Interviewer: What surface does this minibinder cover on its target, the Micrococcaceae UPF0102 protein AVL61_04140?

The target sequence is: MGARPGSRRGPSGRRRPVSEELGARGERLAAAHLEARGYRVLARNWRALPSRDGLRGEADLVAEHDGRVVVVEVKTRSSLRYGHPLESITRQKIVRLHRLAAAWARAHGRDPRVIRVDAVAITFAHDGVPEIEVLRQIQ

The 64-residue starting design is: MKVKYDPDVGKRIIRRVIKIAKKFIGKNTTIVYESSKKKKVYQATIKNKDGKVTIEIEFIKELR

Predicted complex (target, then binder):
Amino acid sequence: MGARPGSRRGPSGRRRPVSEELGARGERLAAAHLEARGYRVLARNWRALPSRDGLRGEADLVAEHDGRVVVVEVKTRSSLRYGHPLESITRQKIVRLHRLAAAWARAHGRDPRVIRVDAVAITFAHDGVPEIEVLRQIQ
Amino acid sequence: MKVKYDPDVGKRIIRRVIKIAKKFIGKNTTIVYESSKKKKVYQATIKNKDGKVTIEIEFIKELR
Repeated sequence: MGARPGSRRGPSGRRRPVSEELGARGERLAAAHLEARGYRVLARNWRALPSRDGLRGEADLVAEHDGRVVVVEVKTRSSLRYGHPLESITRQKIVRLHRLAAAWARAHGRDPRVIRVDAVAITFAHDGVPEIEVLRQIQ
Repeated sequence: MKVKYDPDVGKRIIRRVIKIAKKFIGKNTTIVYESSKKKKVYQATIKNKDGKVTIEIEFIKELR
């Protein structure tokens, strides 16, 4: 009867890869950094649903800035070995992020044409002091 | 493609901004780039007119 004692780290186990822990910390730093610059964070890890929103995807941060709904993509790296984090954002991802921003706006009574997409790169370099880089209004 | 920049912008920053900006060629857009370690904010304006792409990189301000 103990052949399957729940040794697998399923949803109840809460085990997370190191990259997910780093990403969560990066997201918190990005949110704090943006709030210090006049952004107001409205949602974190917002997931669009196909049945409700017409697409699948997750926005790392949703914020308001300059009167716009802003979806913010957060990229975190623990090493300079992987090149610059923002260089990994593809054109297909940018299109999806715009669609997520419009979907969030529509779902929350905002104008889906008054949106923006930003990106934040966080590099936890060897000295432990994170470098934070912001790109605003990527299309 | 023509790139204009302030004399104070380092060549490494220019290369990084250009590489990122190439993803947006074909759109008129403004990218604000800031680095917490260098404590500086730059702006890159990408303009497309008559098939010509111009990228202008300006120093905006120091942080703190």

Designer: It covers the target's C-terminal strand and tail, from Glu131 to Gln139, and a neighbouring patch including His84, Leu86, Glu87 and Ile94. The binder's second strand pairs with that target strand, while its first helix lies over the patch. All structures and outcomes here are computed predictions, not laboratory measurements.

Interviewer: The first design combines K27R and E34N. Binder Lys27 has no stable contact, while Glu34 forms a salt bridge with target Arg37 and pairs backbones with target Val134. What happens to affinity?

Designer: It is predicted to fall, and no reliable pose emerges. Losing the acid may be responsible, but the two mutations are not separated.

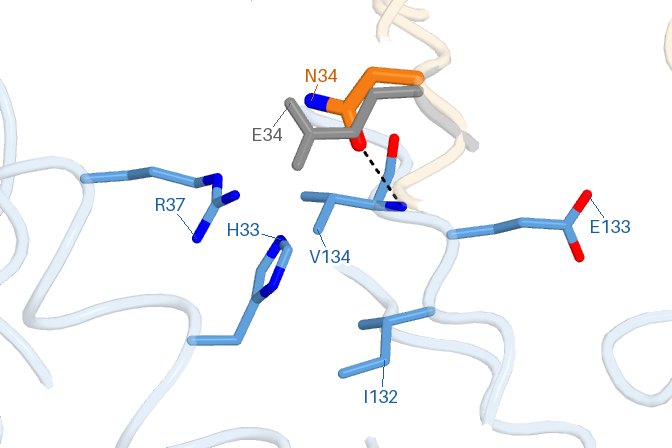
E34N is shown near target Arg37 and Val134, with the old side chain gray, the new one orange and target residues blue. Each close-up shows one of several predicted models, with close polar atoms joined by dashes; only those that persist from model to model count as bonds in the text.

Interviewer: Phe24, on the binder's helix, rests against target Ile94 and Ile138. Which binds more tightly, F24R or the starting design?

Designer: Neither; they look equivalent in the prediction. Arginine keeps target Ile138, and binder Arg12 gains a salt bridge to target Glu131, possibly offsetting the lost packing.

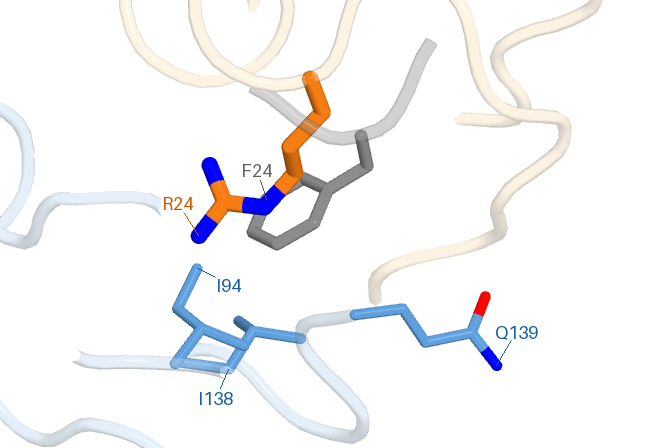
F24R is shown with target Ile94, Ile138 and Gln139.

Interviewer: Lys37, on the binder's strand, leans on target Glu131. True or false: K37S would outperform the starting design.

Designer: False, they are expected to tie. Serine hydrogen-bonds to that glutamate through its backbone and side chain, apparently an even trade for the packing.

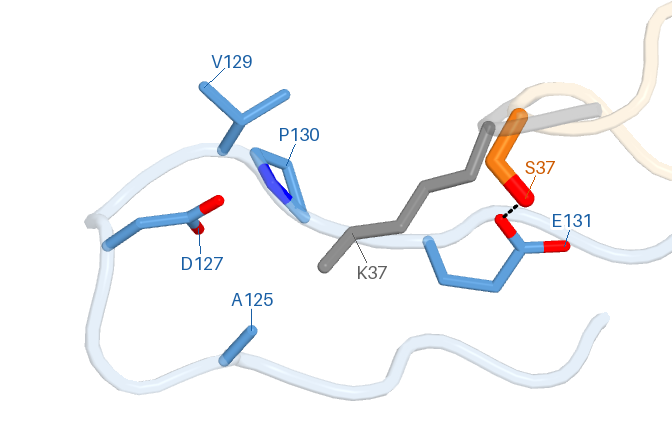
K37S is shown with target Pro130 and Glu131.

Interviewer: Thr30, on the same strand, only grazes target Arg136 and Gln137. Is T30L predicted to be an improvement?

Designer: No, roughly equal. Leucine packs against target Ile138 and forms a backbone hydrogen bond with it, so added contacts need not bring an advantage.

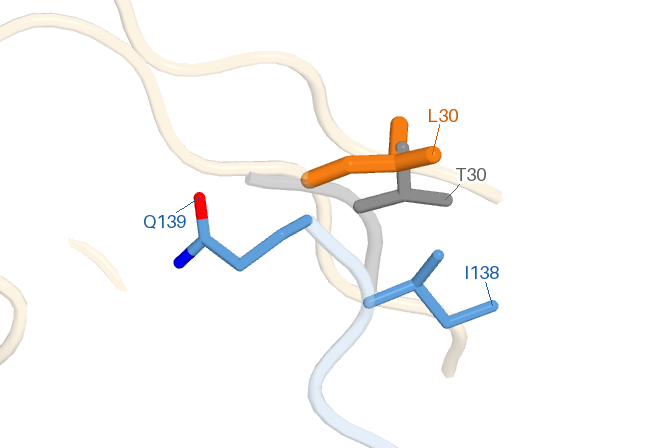
T30L is shown with target Ile138 and Gln139.

Interviewer: Return to binder Phe24, against target Ile94 and Ile138. Briefly, how does F24Y change binding?

Designer: It leaves predicted binding as is. Tyrosine touches target Ile94 and Gln139, and its ring probably does a similar job. The starting design remains the best so far.

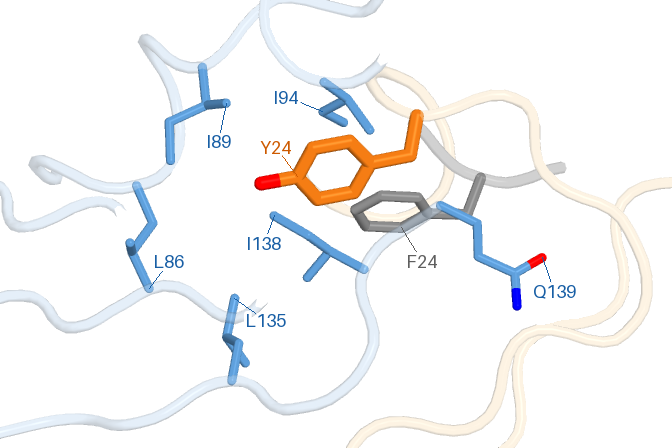
F24Y is shown with target Ile94, Ile138 and Gln139.

Interviewer: Lys38 sits in a binder loop with no lasting target contact. What does K38D do to affinity?

Designer: It raises predicted affinity greatly, and is carried forward. Aspartate makes no lasting contact either, and binder Lys19 loses its salt bridge to target Glu87, so the contacts do not explain the gain.

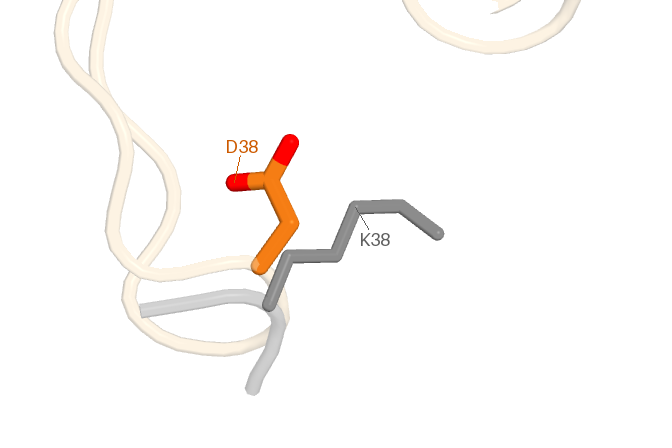
K38D is shown with no target residue close enough to draw.

Interviewer: Next come I20M and T30M together. Binder Ile20, on the helix, packs against target Leu86 and Leu135, and Thr30 brushes target Gln137. Does this variant or the best design so far bind more tightly?

Designer: The best design so far, by the prediction. Met20 touches target His84 and Leu135, Met30 finds no stable partner, and binder Phe24 and Thr29 lose contacts with target Gln139. Flexible methionine may fit less well than branched isoleucine, though either mutation could be responsible.

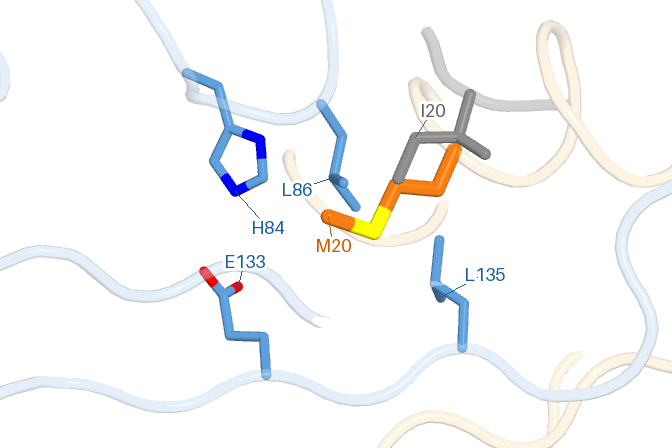
I20M is shown with target His84, Leu86 and Leu135.

Interviewer: Binder Glu34 now contacts target His33, Arg37 and Val134, while Leu63, in a binder loop, skims that arginine. True or false: E34I with L63Y would outperform the best design so far.

Designer: False, it is predicted to underperform. Ile34 keeps only the backbone bond to target Val134. Tyr63 packs against and hydrogen-bonds to target Arg37, but that may not repay the lost salt bridge.

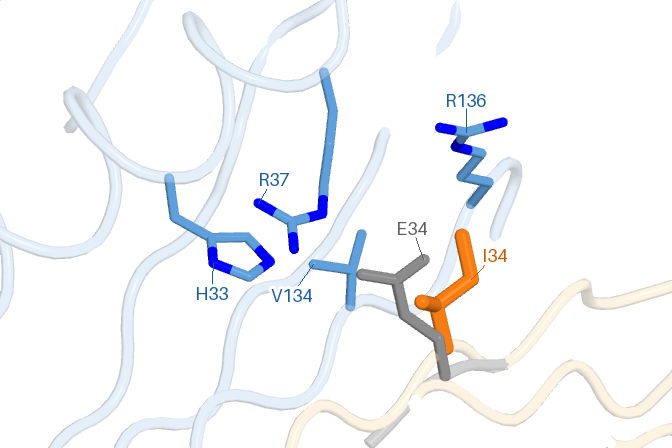
E34I is shown with target His33, Arg37 and Val134.

Interviewer: Lys11, on the binder's helix, has no regular partner on the target. Is K11R a predicted improvement?

Designer: No, about equal. Arginine finds no partner either, and keeping the charge at such a position probably changes little.

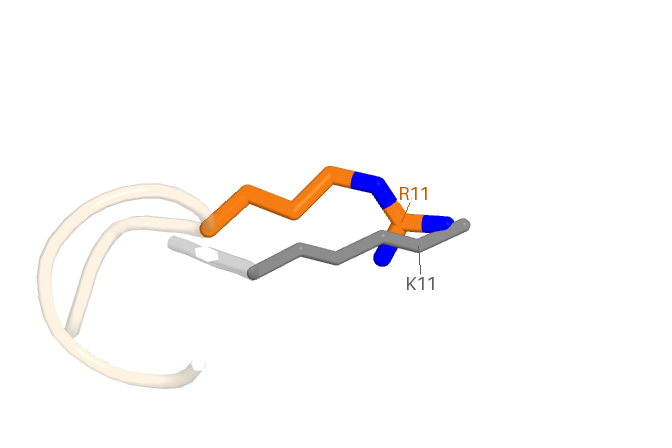
K11R is shown with no target residue near enough to appear.

Interviewer: On the binder's strand, Ser35 hydrogen-bonds to target Glu131, and Ser36 packs against and hydrogen-bonds to target Ile132. How do S35N and S36Y together change binding?

Designer: They boost modelled binding, and both are kept. Asn35 only brushes the target here, while Tyr36 retains the backbone pairing and lies against target His33, Arg37, Ile132 and Val134. Binder Glu34 gains a salt bridge to target Arg136. The ring plausibly covers surface that serine cannot reach, but neither mutation is tested alone.

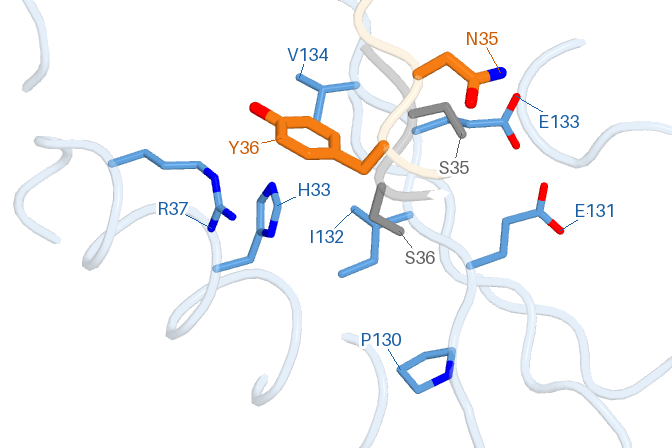
S36Y and S35N are shown with target His33, Arg37, Glu131 and Ile132.

Interviewer: Arg16, on the binder's helix, packs against and hydrogen-bonds to target His84, and forms a salt bridge with target Glu133. What does R16A do to affinity?

Designer: It sharply reduces predicted affinity. Alanine still touches the histidine but makes neither polar interaction, suggesting that arginine's reach and charge help tie the two target regions to the binder.

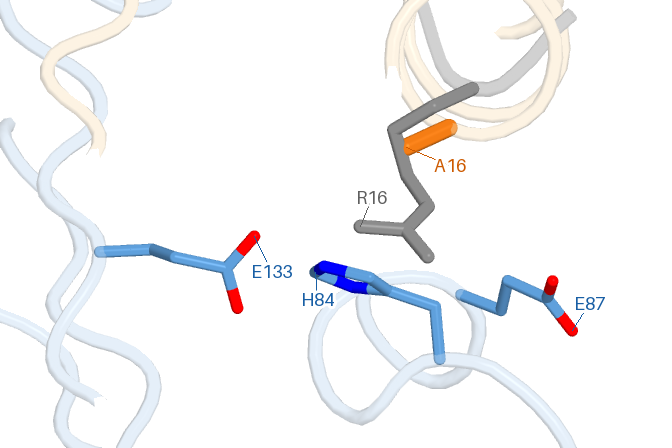
R16A is shown with target His84, Glu87 and Glu133.

Interviewer: Further along that helix, Lys22 has no stable contact, while Lys23 hydrogen-bonds to the backbone of target Glu87 and packs against target Glu87 and Ile89. Which binds more tightly, K22L with K23E or the best design so far?

Designer: The best design so far is expected to. Both new residues hydrogen-bond to target Arg91, and Glu23 packs against target Thr90 and Arg91, but binder Phe24, Thr29 and Tyr33 lose contacts. An acid may be unwelcome beside target Glu87, although the leucine could also contribute.

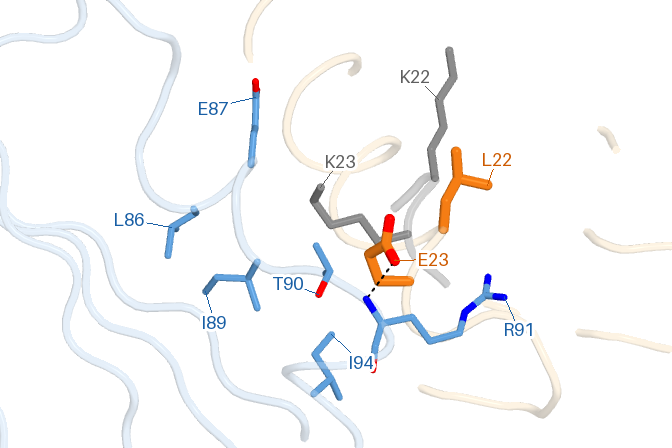
K23E and K22L are shown with target Glu87, Ile89, Thr90 and Arg91.

Interviewer: Binder Glu34 currently pairs with target Val134 and forms a salt bridge with target Arg136. True or false: E34K would outperform the best design so far.

Designer: False, it is predicted to do far worse, with no dependable pose. Lysine is probably repelled by the target's arginines, which fits the setbacks in both earlier designs lacking this acid.

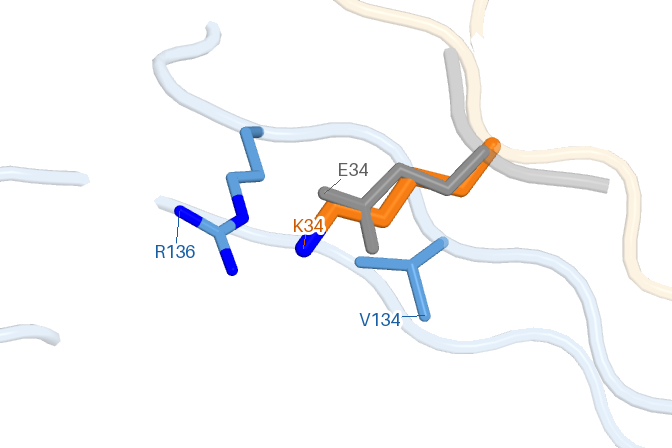
E34K is shown with target Val134 and Arg136, the variant laid onto the earlier design's pose.

Interviewer: Tyr33, on the binder's strand, hydrogen-bonds to target Glu133 and packs against it and target Leu135. Is Y33N predicted to be an improvement?

Designer: No, a large step backward. Asparagine keeps the glutamate contacts but loses the leucine, and the pose shifts. The ring's packing seems to supply something the hydrogen bond alone cannot.

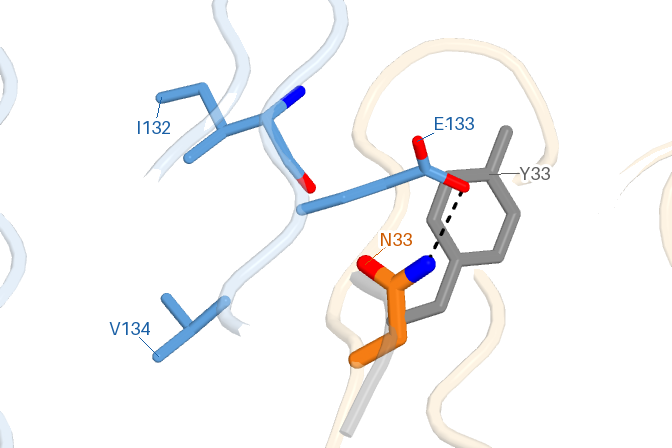
Y33N is shown with target Ile132, Glu133 and Val134, the old binder laid onto the new pose.

Interviewer: Pro7 lies in a binder loop without any consistent target contact. How does P7K change binding?

Designer: It boosts predicted binding greatly, and is kept. Lys7 has no consistent contact either, but binder Arg12 and Lys19 gain salt bridges to target Glu131 and Glu87, and binder Phe24 reaches target Leu86, while some other packing is lost. Replacing rigid proline may let the helix settle differently.

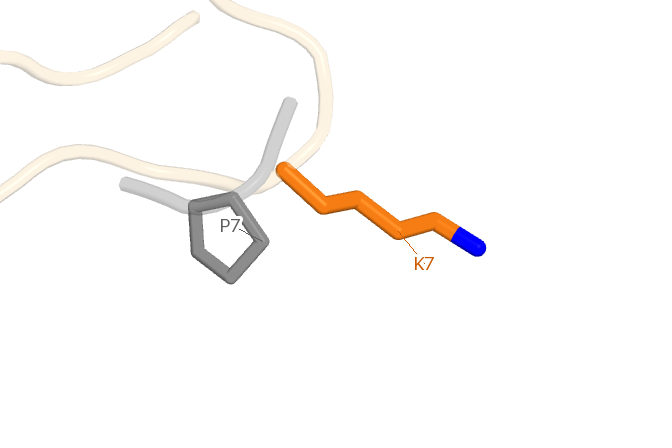
P7K is shown with the old binder laid onto the new pose and no target residue close enough to draw.

Interviewer: Binder Ile20 now rests on target Leu135. What does I20E do to affinity?

Designer: It reduces computed affinity steeply. Glutamate still touches that leucine, so the likely cost is drawing a charge out of water and against a hydrophobic surface.

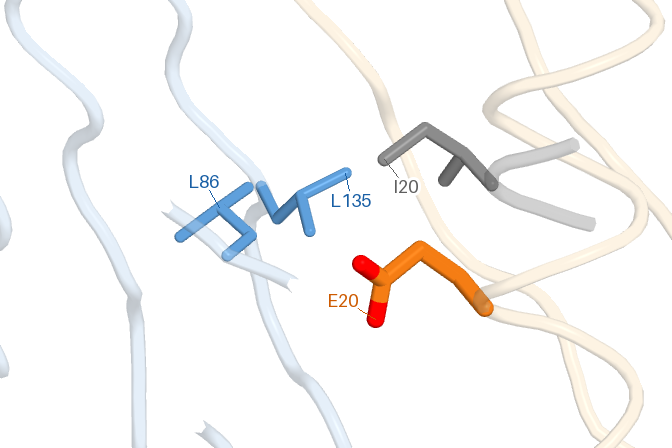
I20E is shown with target Leu86 and Leu135.

Interviewer: Which design is best overall?

Designer: The one carrying P7K, S35N, S36Y and K38D. It is predicted to bind far better than the start, with a confidently modelled interface.

Its sequence is: MKVKYDKDVGKRIIRRVIKIAKKFIGKNTTIVYENYKDKKVYQATIKNKDGKVTIEIEFIKELR

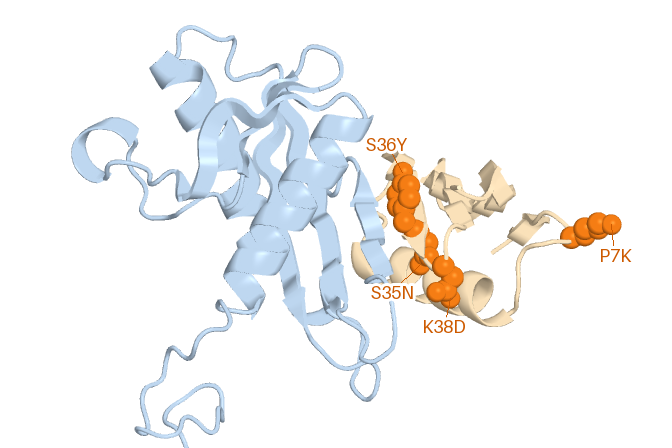
The final complex is shown with the target pale blue, the binder pale orange and side chains differing from the start as orange spheres.

Interviewer: What does this target want from a binder?

Designer: The predictions favor a strand that pairs backbones with target Ile132, Val134 and Arg136. Along that binder strand, they favor an aromatic ring at 33 against target Leu135, an acid at 34 near the target's arginines, and Tyr36 together with Asn35.

On the binder's helix, they favor arginine at 16 reaching target His84 and Glu133, a hydrophobic residue such as isoleucine at 20 and, less certainly, lysine at 23 beside target Glu87. Binder positions 11, 24, 30 and 37 tolerate the single mutations tried. The binder's loops matter too, since Lys7 and Asp38 each help without a stable target contact.

The predictions argue against reversing the charge at binder position 34, putting an acid at 20, or trimming away the long arginine at 16 or the ring at 33.